# Mutating a minibinder against a DUF2513 protein

The target was a DUF2513 domain-containing protein from the Rhizobium/Agrobacterium group.

Target sequence: MTRDMALVRELLLRLETTEIDGPGGLLLTGSSPEVAVEGYRDDVIHYHLHLLDDAGFLMPLRIKKQPSISVTFRGLSWSGHEFLDSVRRKDVWDHTNAILKKAGGGTFEIAKAVAVAYISEQLSSQFGIALKK

Its site consisted largely of loops, spanning Pro23 to Gly25, Thr29 to Ser32 and most of Leu61 to Ser70. Strands contributed Leu26, Leu27 and Thr72, and helical residues Asp42, Asp43 and His46 completed the surface. The binder was a 76-residue minibinder.

Starting design: KDKIEIYEDDDYLYLNGELEKGTKKTKYVESNKEKIDEDYYVVPSTVYNGKFLNQIVVKKKDKDKLLKLAEEIIKQ

Predicted complex (target, then binder):
Amino acid sequence: MTRDMALVRELLLRLETTEIDGPGGLLLTGSSPEVAVEGYRDDVIHYHLHLLDDAGFLMPLRIKKQPSISVTFRGLSWSGHEFLDSVRRKDVWDHTNAILKKAGGGTFEIAKAVAVAYISEQLSSQFGIALKK
Amino acid sequence: KDKIEIYEDDDYLYLNGELEKGTKKTKYVESNKEKIDEDYYVVPSTVYNGKFLNQIVVKKKDKDKLLKLAEEIIKQ
Repeated sequence: MTRDMALVRELLLRLETTEIDGPGGLLLTGSSPEVAVEGYRDDVIHYHLHLLDDAGFLMPLRIKKQPSISVTFRGLSWSGHEFLDSVRRKDVWDHTNAILKKAGGGTFEIAKAVAVAYISEQLSSQFGIALKK
Repeated sequence: KDKIEIYEDDDYLYLNGELEKGTKKTKYVESNKEKIDEDYYVVPSTVYNGKFLNQIVVKKKDKDKLLKLAEEIIKQ
């Protein structure tokens, strides 16, 4: 199953505002209403939930125990927030996604780097600020 | 096949279930939901690919209650 970066972004947007009621968090699968994305099958969403967890974008369990079917959701991790913040603006995402597609794909690290570079260029152009590196 | 795991963090114990839908075990859990809710924190259950997925959470002081519940589910 191919990794879809647009779906990754949509899932992170939905999960950021997903409320957790109780100490156990939520058990998420690709059929969960909290992560329903129009145009995506449940099995595709399910695969990407596990990718988010593997990427460290979800708050880790204090123990090293993972359910094999569901993903336990207790909130976005720090790195999950950082990645989402880099790509949440539509203009930034459209630019980043276009570059990733032209390059034949990319990683989360590359996507974030492209997004940050675009933001830095805009700030430099708009405000005359040098946001290096 | 049915899977029941118990794990813990600093404050809580967790009983995680991945049970075949429509079995005696899932019926037991669903039939006793009101009692389970009164004594335990029950994470909302879900179904995926014919598996009933649930999590039951207790404070560490209630460990014996959770172990008894796990045994009762397994006996079904």

Each variant was made by mutating the parent, the best binder design up to that point, and was compared with it. All structures and binding effects here, however plausible, were predicted rather than measured.

## 1. Val43Asn and Gln55Thr

The binder's loop residue Val43 packed on target Gly24 and Leu26, and Gln55, in strand 4, lay against target Leu27. With Val43Asn and Gln55Thr, the variant was predicted to be a much weaker binder than the parent.

No reliable bound pose emerged. Asparagine put a polar amide at a nonpolar contact and threonine shortened the reach of position 55, so either could have been responsible.

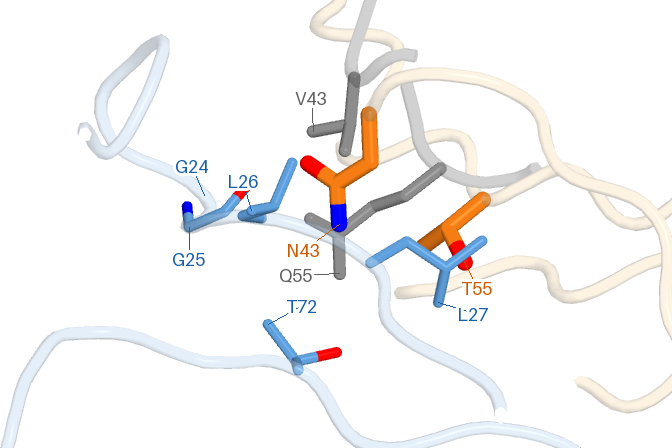
Val43Asn and Gln55Thr near target Gly24, Leu26 and Leu27, with old side chains gray, new ones orange and target residues blue. In every panel, a dashed line is a polar contact in that particular model; the text counts only contacts that most of the models share.

## 2. Tyr12Asp and Tyr48His

The binder's Tyr12, in a loop, rested on target Pro23, while Tyr48, in strand 3, touched target Thr29, His46 and Ile69. After Tyr12Asp and Tyr48His, the complex was expected to form far less readily.

The variant could not be placed with confidence. Both mutations gave up a broad ring for a smaller, more polar group, which probably cost packing surface.

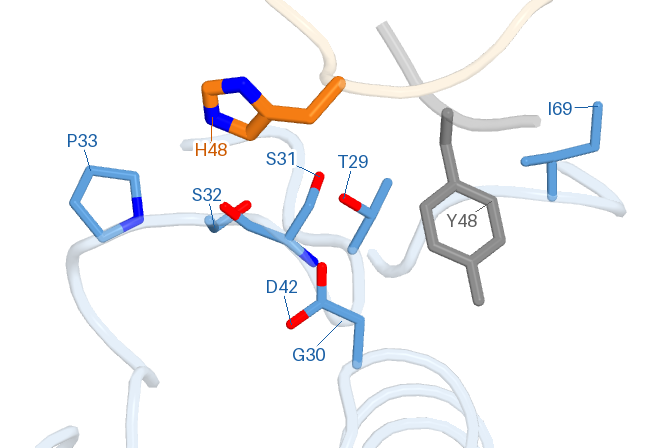
Tyr48His, laid onto the parent's pose, near target Thr29, Asp42 and Ile69.

## 3. Tyr14Lys and Glu18Asp

In binder strand 2, Tyr14 grazed target Pro23, Gly24 and Arg74. Glu18 hydrogen-bonded to target Ser68 and the backbone of Ile69, on which it also packed. Against the parent, Tyr14Lys with Glu18Asp came out far worse in the prediction.

The binding mode was uncertain. Aspartate keeps the charge but is one carbon shorter and may have fallen short of its partners, while lysine may have been repelled by target Arg74.

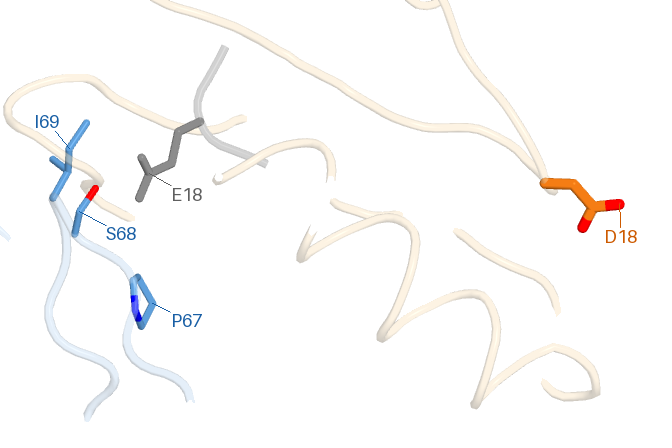
Glu18Asp, laid onto the parent's pose, beside target Pro67, Ser68 and Ile69.

## 4. Glu5Gln and Tyr48His

Glu5, in binder strand 1, had no lasting target contact, whereas Tyr48 packed on target Thr29, His46 and Ile69. The variant carrying Glu5Gln and Tyr48His was modelled as a far weaker binder.

Again no dependable pose was found. Tyr48His had now appeared in two large losses, making the smaller ring the likelier cause, although it was never tested alone.

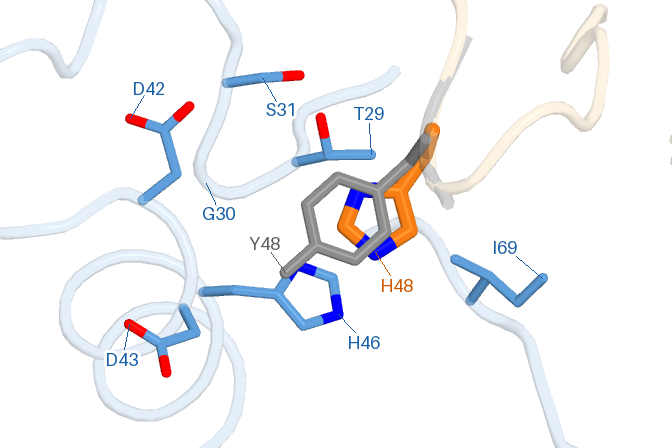
Tyr48His among target Thr29, Asp42, His46 and Ile69.

## 5. Leu53Ile and Val57Glu

In binder strand 4, Leu53 packed on target Ile69, and Val57 brushed target Pro23 and Gly24. With Leu53Ile and Val57Glu, the complex was predicted to form much less readily.

No convincing complex was obtained. A carboxylate beside proline and glycine could lose water without gaining a partner, though isoleucine's different branching might also have spoiled the fit.

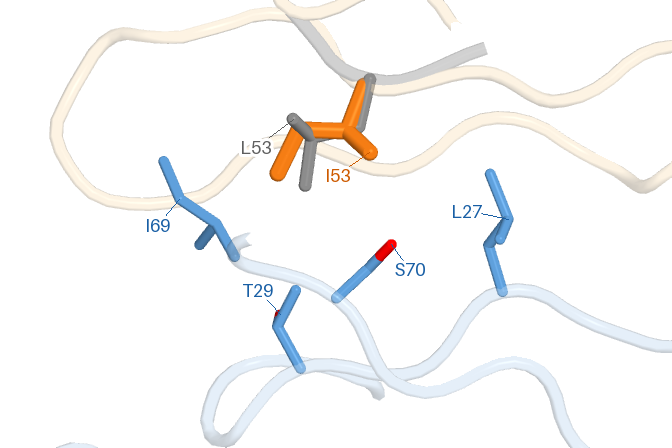
Leu53Ile near target Leu27, Thr29, Ile69 and Ser70.

## 6. Tyr7Ile and Tyr12Val

The binder's Tyr7, in strand 1, lay on target Ile63 and Lys65, and Tyr12 on target Pro23. Tyr7Ile with Tyr12Val was computed to be about equivalent to the parent, which was retained.

Ile7 kept only the Ile63 contact, and Val12 hardly reached Pro23. New contacts may have compensated: binder Asp9 packed on target Leu61 and hydrogen-bonded to the Arg62 backbone, and binder Tyr14 settled on target Gly24.

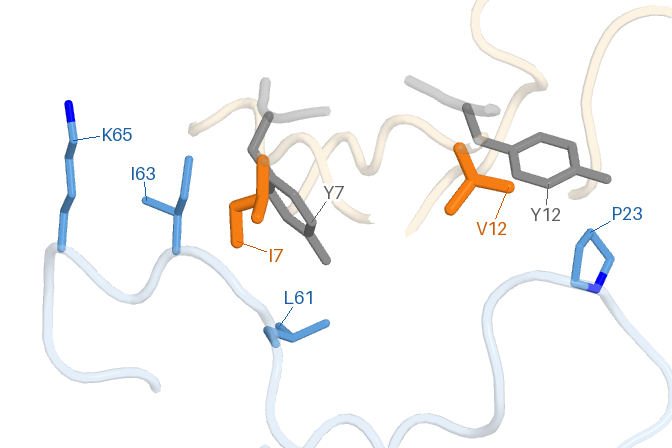
Tyr7Ile and Tyr12Val with target Pro23, Ile63 and Lys65.

## 7. Asp10Trp and Val57Asn

The binder's loop residue Asp10 formed a salt bridge with target Arg62, and Val57 skimmed target Pro23 and Gly24. Asp10Trp and Val57Asn gave a much weaker predicted binder.

Its placement was unresolved. Tryptophan replaced a charge partner with bulk, and asparagine made a small nonpolar contact polar; the two effects could not be separated.

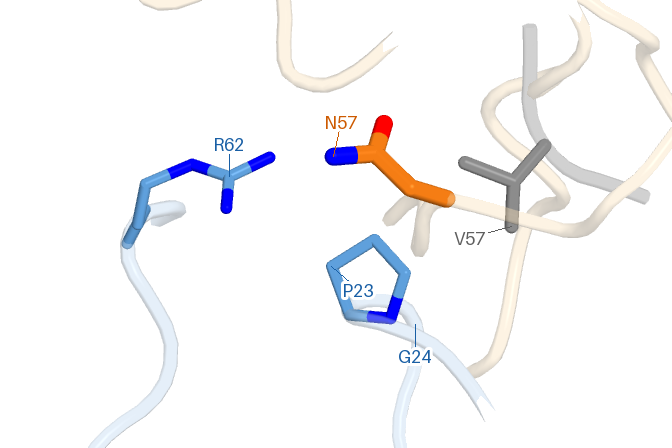
Val57Asn with target Pro23, Gly24 and Arg62.

## 8. Asp10Gln and Leu53Met

Binder Asp10 paired with target Arg62, and binder Leu53 leaned on target Ile69. Once they became Asp10Gln and Leu53Met, the complex was expected to form far less readily.

No trustworthy pose resulted. Neutral glutamine cannot make the salt bridge, which may have mattered in this parent, and flexible methionine may have packed less well than leucine.

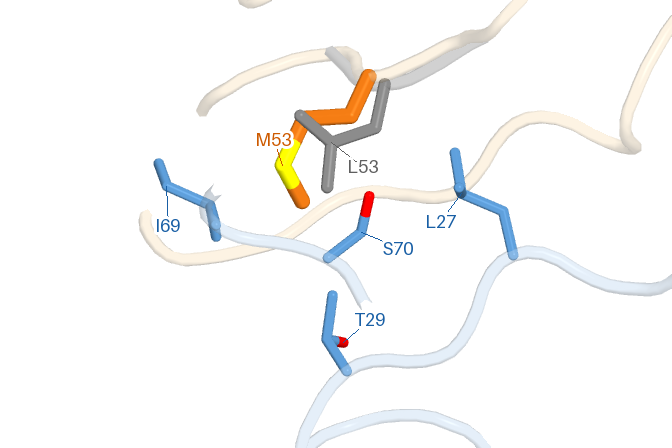
Leu53Met near target Leu27, Thr29, Ile69 and Ser70.

## 9. Leu53Ala and Gln55Lys

The binder's Leu53 and Gln55, neighbors on one face of strand 4, touched target Ile69 and Leu27 respectively. Relative to the parent, Leu53Ala with Gln55Lys was predicted to be far worse.

The model settled on no clear binding mode. Alanine removed nonpolar bulk, and lysine may have failed to find partners for its charged tip.

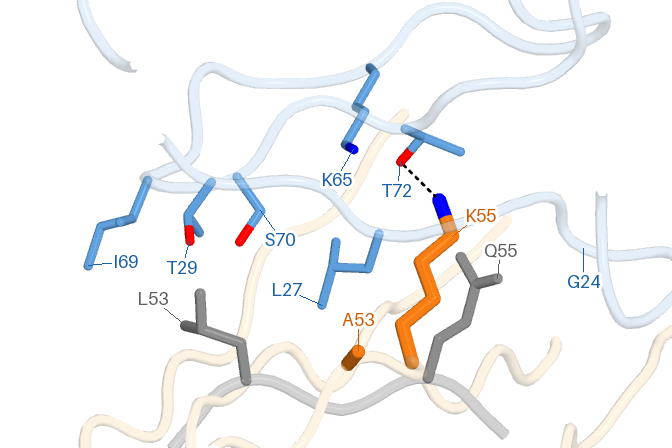
Leu53Ala and Gln55Lys near target Gly24, Leu27, Ile69 and Thr72.

## 10. Leu53Ala and Gln55Arg

The same binder positions, Leu53 on target Ile69 and Gln55 on target Leu27, were mutated as Leu53Ala and Gln55Arg. This variant was predicted to be a much stronger binder and became the parent.

Arg55 hydrogen-bonded to target Thr72 and the Gly24 backbone, and packed on Gly24, Leu27 and Leu61. Ala53 lightly touched target Leu27, Ile69 and Ser70. Binder Tyr14 gained contacts with target Leu61 and Ile63, and binder Thr46 with target Leu27. Binder Asp10 lost its salt bridge, and binder Val43 left target Leu26.

Only arginine versus lysine separated this variant from the previous one, so positive charge alone was not enough. Arginine's flat guanidinium group can donate hydrogen bonds in several directions while packing on nonpolar surface, which probably let it bridge these parts of the target. Whether Ala53 helped remained unknown.

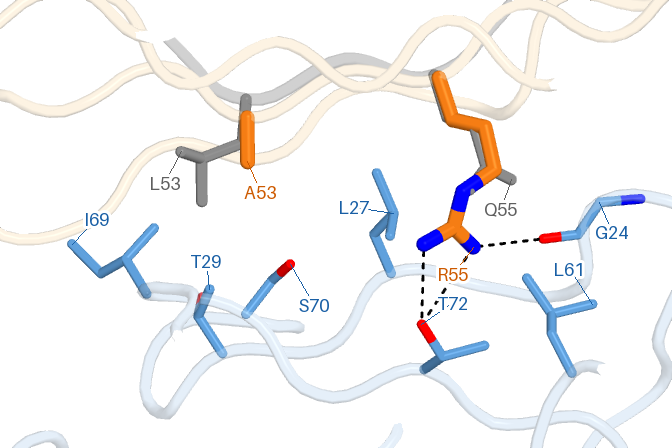
Leu53Ala and Gln55Arg with target Gly24, Leu27, Leu61, Ile69 and Thr72.

## 11. Tyr40Phe and Val58Ala

Neither the binder's Tyr40, in a loop, nor its Val58, in strand 4, was in steady contact with the target. With Tyr40Phe and Val58Ala, the complex was predicted to form more readily, and both mutations were carried into the new parent.

The new side chains also stayed off the target. Binder Tyr41 lost a contact with target Asp21, and binder Tyr48 one with target Asp42. These changes did not explain the gain.

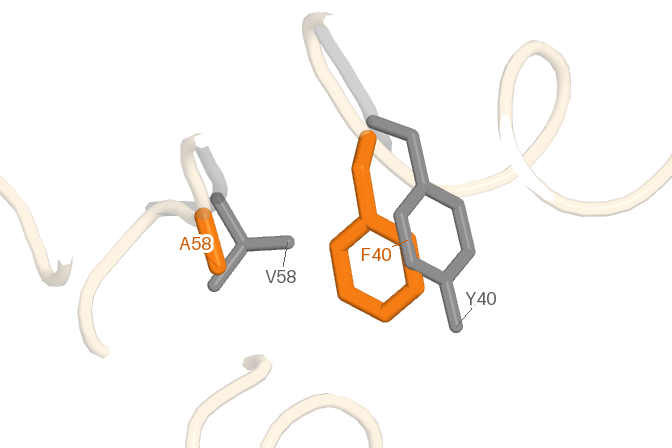
Tyr40Phe and Val58Ala, with no target residue close enough to be drawn.

## 12. Asn54Gln and Lys63Glu

Binder Asn54, in strand 4, just reached target Leu27, and binder Lys63, in helix 2, had no steady target contact. Asn54Gln with Lys63Glu was computed to be worse than the parent.

Gln54 still only grazed Leu27, and Glu63 stayed clear of the target, so the contacts offered no explanation.

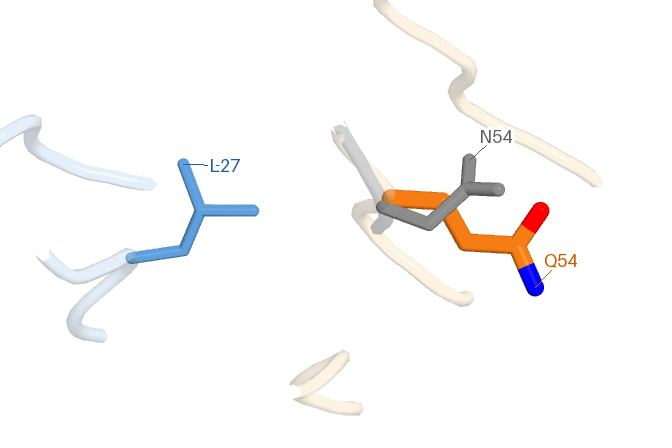
Asn54Gln beside target Leu27.

## 13. Glu18Ile and Tyr48Asp

Binder Glu18 held its hydrogen bonds to target Ser68 and the Ile69 backbone, and binder Tyr48 now packed on target Thr29, Gly30 and His46. The variant with Glu18Ile and Tyr48Asp was modelled as a far weaker binder.

It had no credible pose. Isoleucine's side chain cannot hydrogen-bond, and aspartate replaced a ring with negative charge near target Asp42 and Asp43. Either could have been costly.

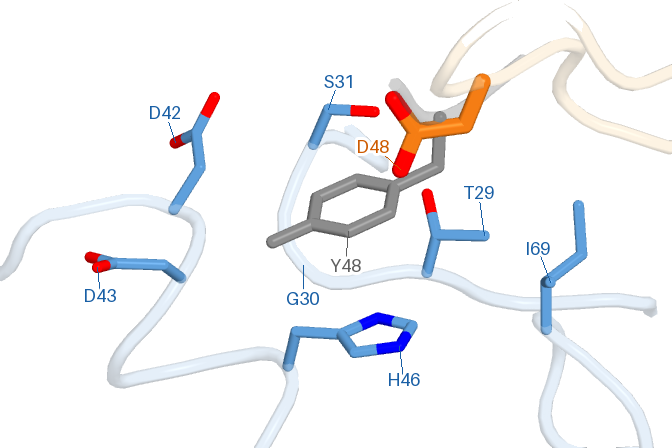
Tyr48Asp among target Thr29, Gly30, Asp42, Asp43 and His46.

## 14. Tyr12Val and Val57Ile

The binder's Tyr12 and Val57 both packed on target Pro23. After Tyr12Val and Val57Ile, the complex was expected to form much less readily.

Ile57 kept that contact but Val12 did not. Binder Val47 lost its backbone hydrogen bond to target Ser31, binder Tyr7 moved from target Gln66 to Lys65, and binder Asn16 gained target Gln66 and Pro67. This suggested a shifted binder. Since Tyr12Val had been tolerated in variant 6, its cost may depend on context, or the larger Ile57 may have caused the shift.

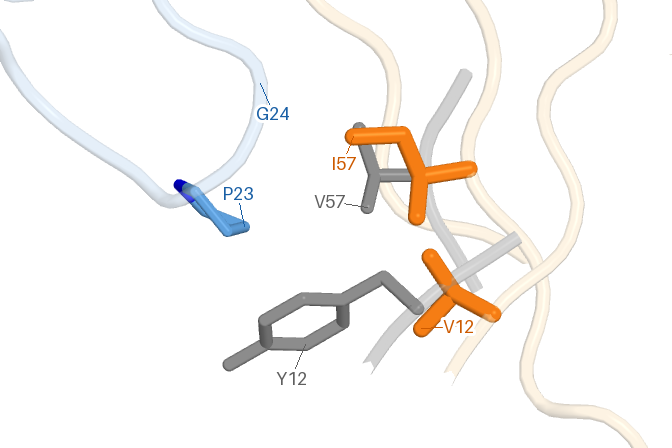
Tyr12Val and Val57Ile beside target Pro23 and Gly24.

## 15. Tyr7Lys and Val43Asp

Binder Tyr7 rested on target Ile63 and Gln66, and binder Val43 on target Gly24 and Leu27. Set against the parent, Tyr7Lys with Val43Asp was far worse in the prediction.

No well-defined pose was found. Both mutations put charges at packing contacts, where shedding water was probably unfavorable.

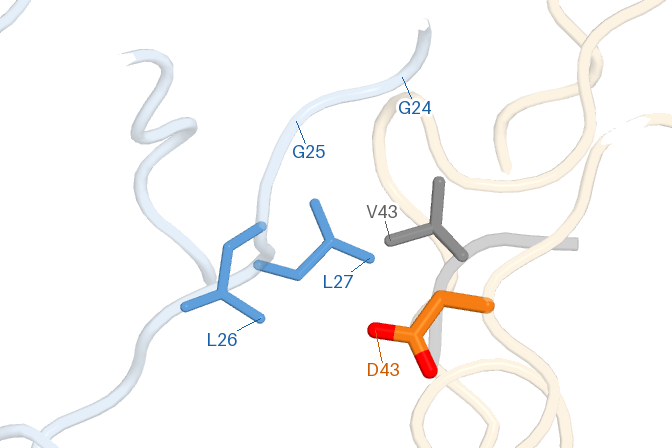
Val43Asp, laid onto the parent's pose, near target Gly24, Leu26 and Leu27.

## 16. Lys3Arg and Val43Ala

Lys3, in binder strand 1, hydrogen-bonded to the backbone of target Pro67, and Val43 packed on target Gly24 and Leu27. Lys3Arg and Val43Ala made a weaker predicted binder.

Arg3 preserved the hydrogen bond, whereas Ala43 lost steady contact. The missing valine methyl groups were therefore the likelier cause, consistent with the losses seen with asparagine and aspartate here.

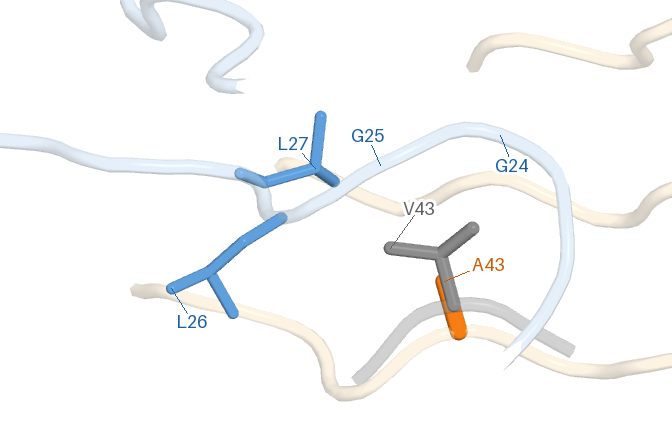
Val43Ala near target Gly24, Leu26 and Leu27.

## 17. Glu8Val and Val57Asn

Glu8, in binder strand 1, brushed target Arg62 and Ile63, and Val57 sat on target Pro23. With Glu8Val and Val57Asn, the complex was predicted to form far less readily.

The pose was again uncertain. Every variant with a polar residue at binder position 57 had fared poorly, suggesting a need for nonpolar contact, though removing an acid near target Arg62 may have contributed.

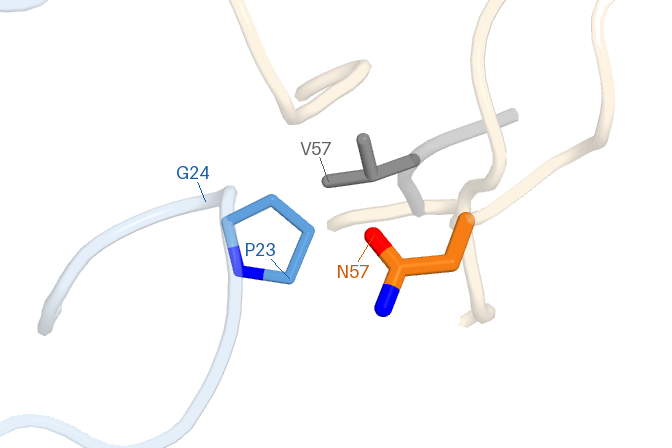
Val57Asn, laid onto the parent's pose, beside target Pro23 and Gly24.

## 18. Tyr12Phe and Tyr14His

Binder Tyr12 packed on target Pro23, and binder Tyr14 on target Leu61 and Ile63. Tyr12Phe with Tyr14His was computed to be much worse than the parent.

Phe12 stayed on Pro23, but His14 merely grazed target Gly24. Binder Arg55 lost target Leu61 while gaining packing on Thr72, and binder Tyr7 lost target Gln66. Binder Asp10 regained its salt bridge to target Arg62, without rescuing the variant. The smaller, more polar histidine probably left the Leu61 and Ile63 patch poorly covered.

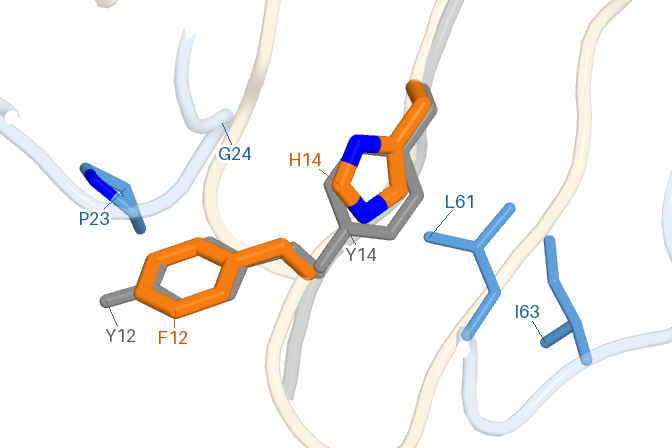
Tyr12Phe and Tyr14His with target Pro23, Gly24, Leu61 and Ile63.

## The best design

Variant 11 was best overall, carrying Tyr40Phe, Leu53Ala, Gln55Arg and Val58Ala. It was predicted to bind far better than the starting design, with a confidently modelled interface.

Final sequence: KDKIEIYEDDDYLYLNGELEKGTKKTKYVESNKEKIDEDFYVVPSTVYNGKFANRIVAKKKDKDKLLKLAEEIIKQ

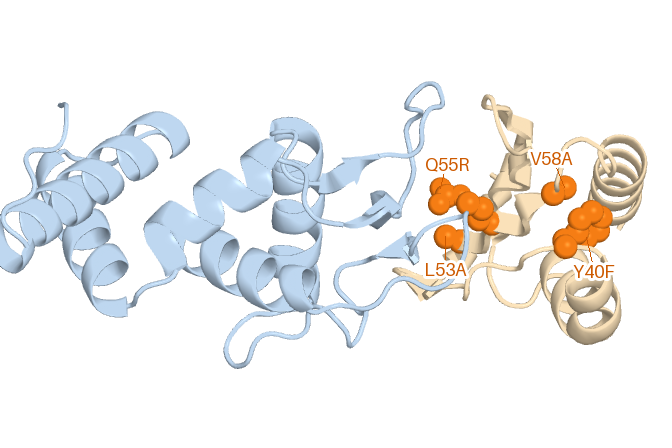
The whole final complex, with the target pale blue, the binder pale orange and side chains that differ from the start as orange spheres.

## What this target wants from a binder

The predictions most clearly favored arginine over lysine at binder position 55, where it bonded to target Gly24 and Thr72 and packed on Leu27 and Leu61. It was tested only alongside Ala53, which rested on target Ile69 in the final model.

Other preferences were less certain, because mutations came in pairs. The predictions favored tyrosine at binder position 14, covering target Leu61 and Ile63, and at 48, against target Thr29, Gly30 and His46. They favored valine at binder positions 43 and 57, on target Gly24, Leu27 and Pro23, and glutamate at 18, long enough to bond to target Ser68 and the Ile69 backbone. Binder positions 7 and 12 suited tyrosine, though smaller nonpolar residues were tolerated in one variant. The final model also kept binder Val47's backbone hydrogen bond to target Ser31 and an acid, binder Asp11, paired with target Arg62.

The predictions argued against charged or small polar side chains at binder positions 7, 12, 14, 43, 48 and 57, and against shortening Glu18 or making it nonpolar. Even conservative swaps, such as histidine for tyrosine or aspartate for glutamate, appeared in variants with large predicted losses.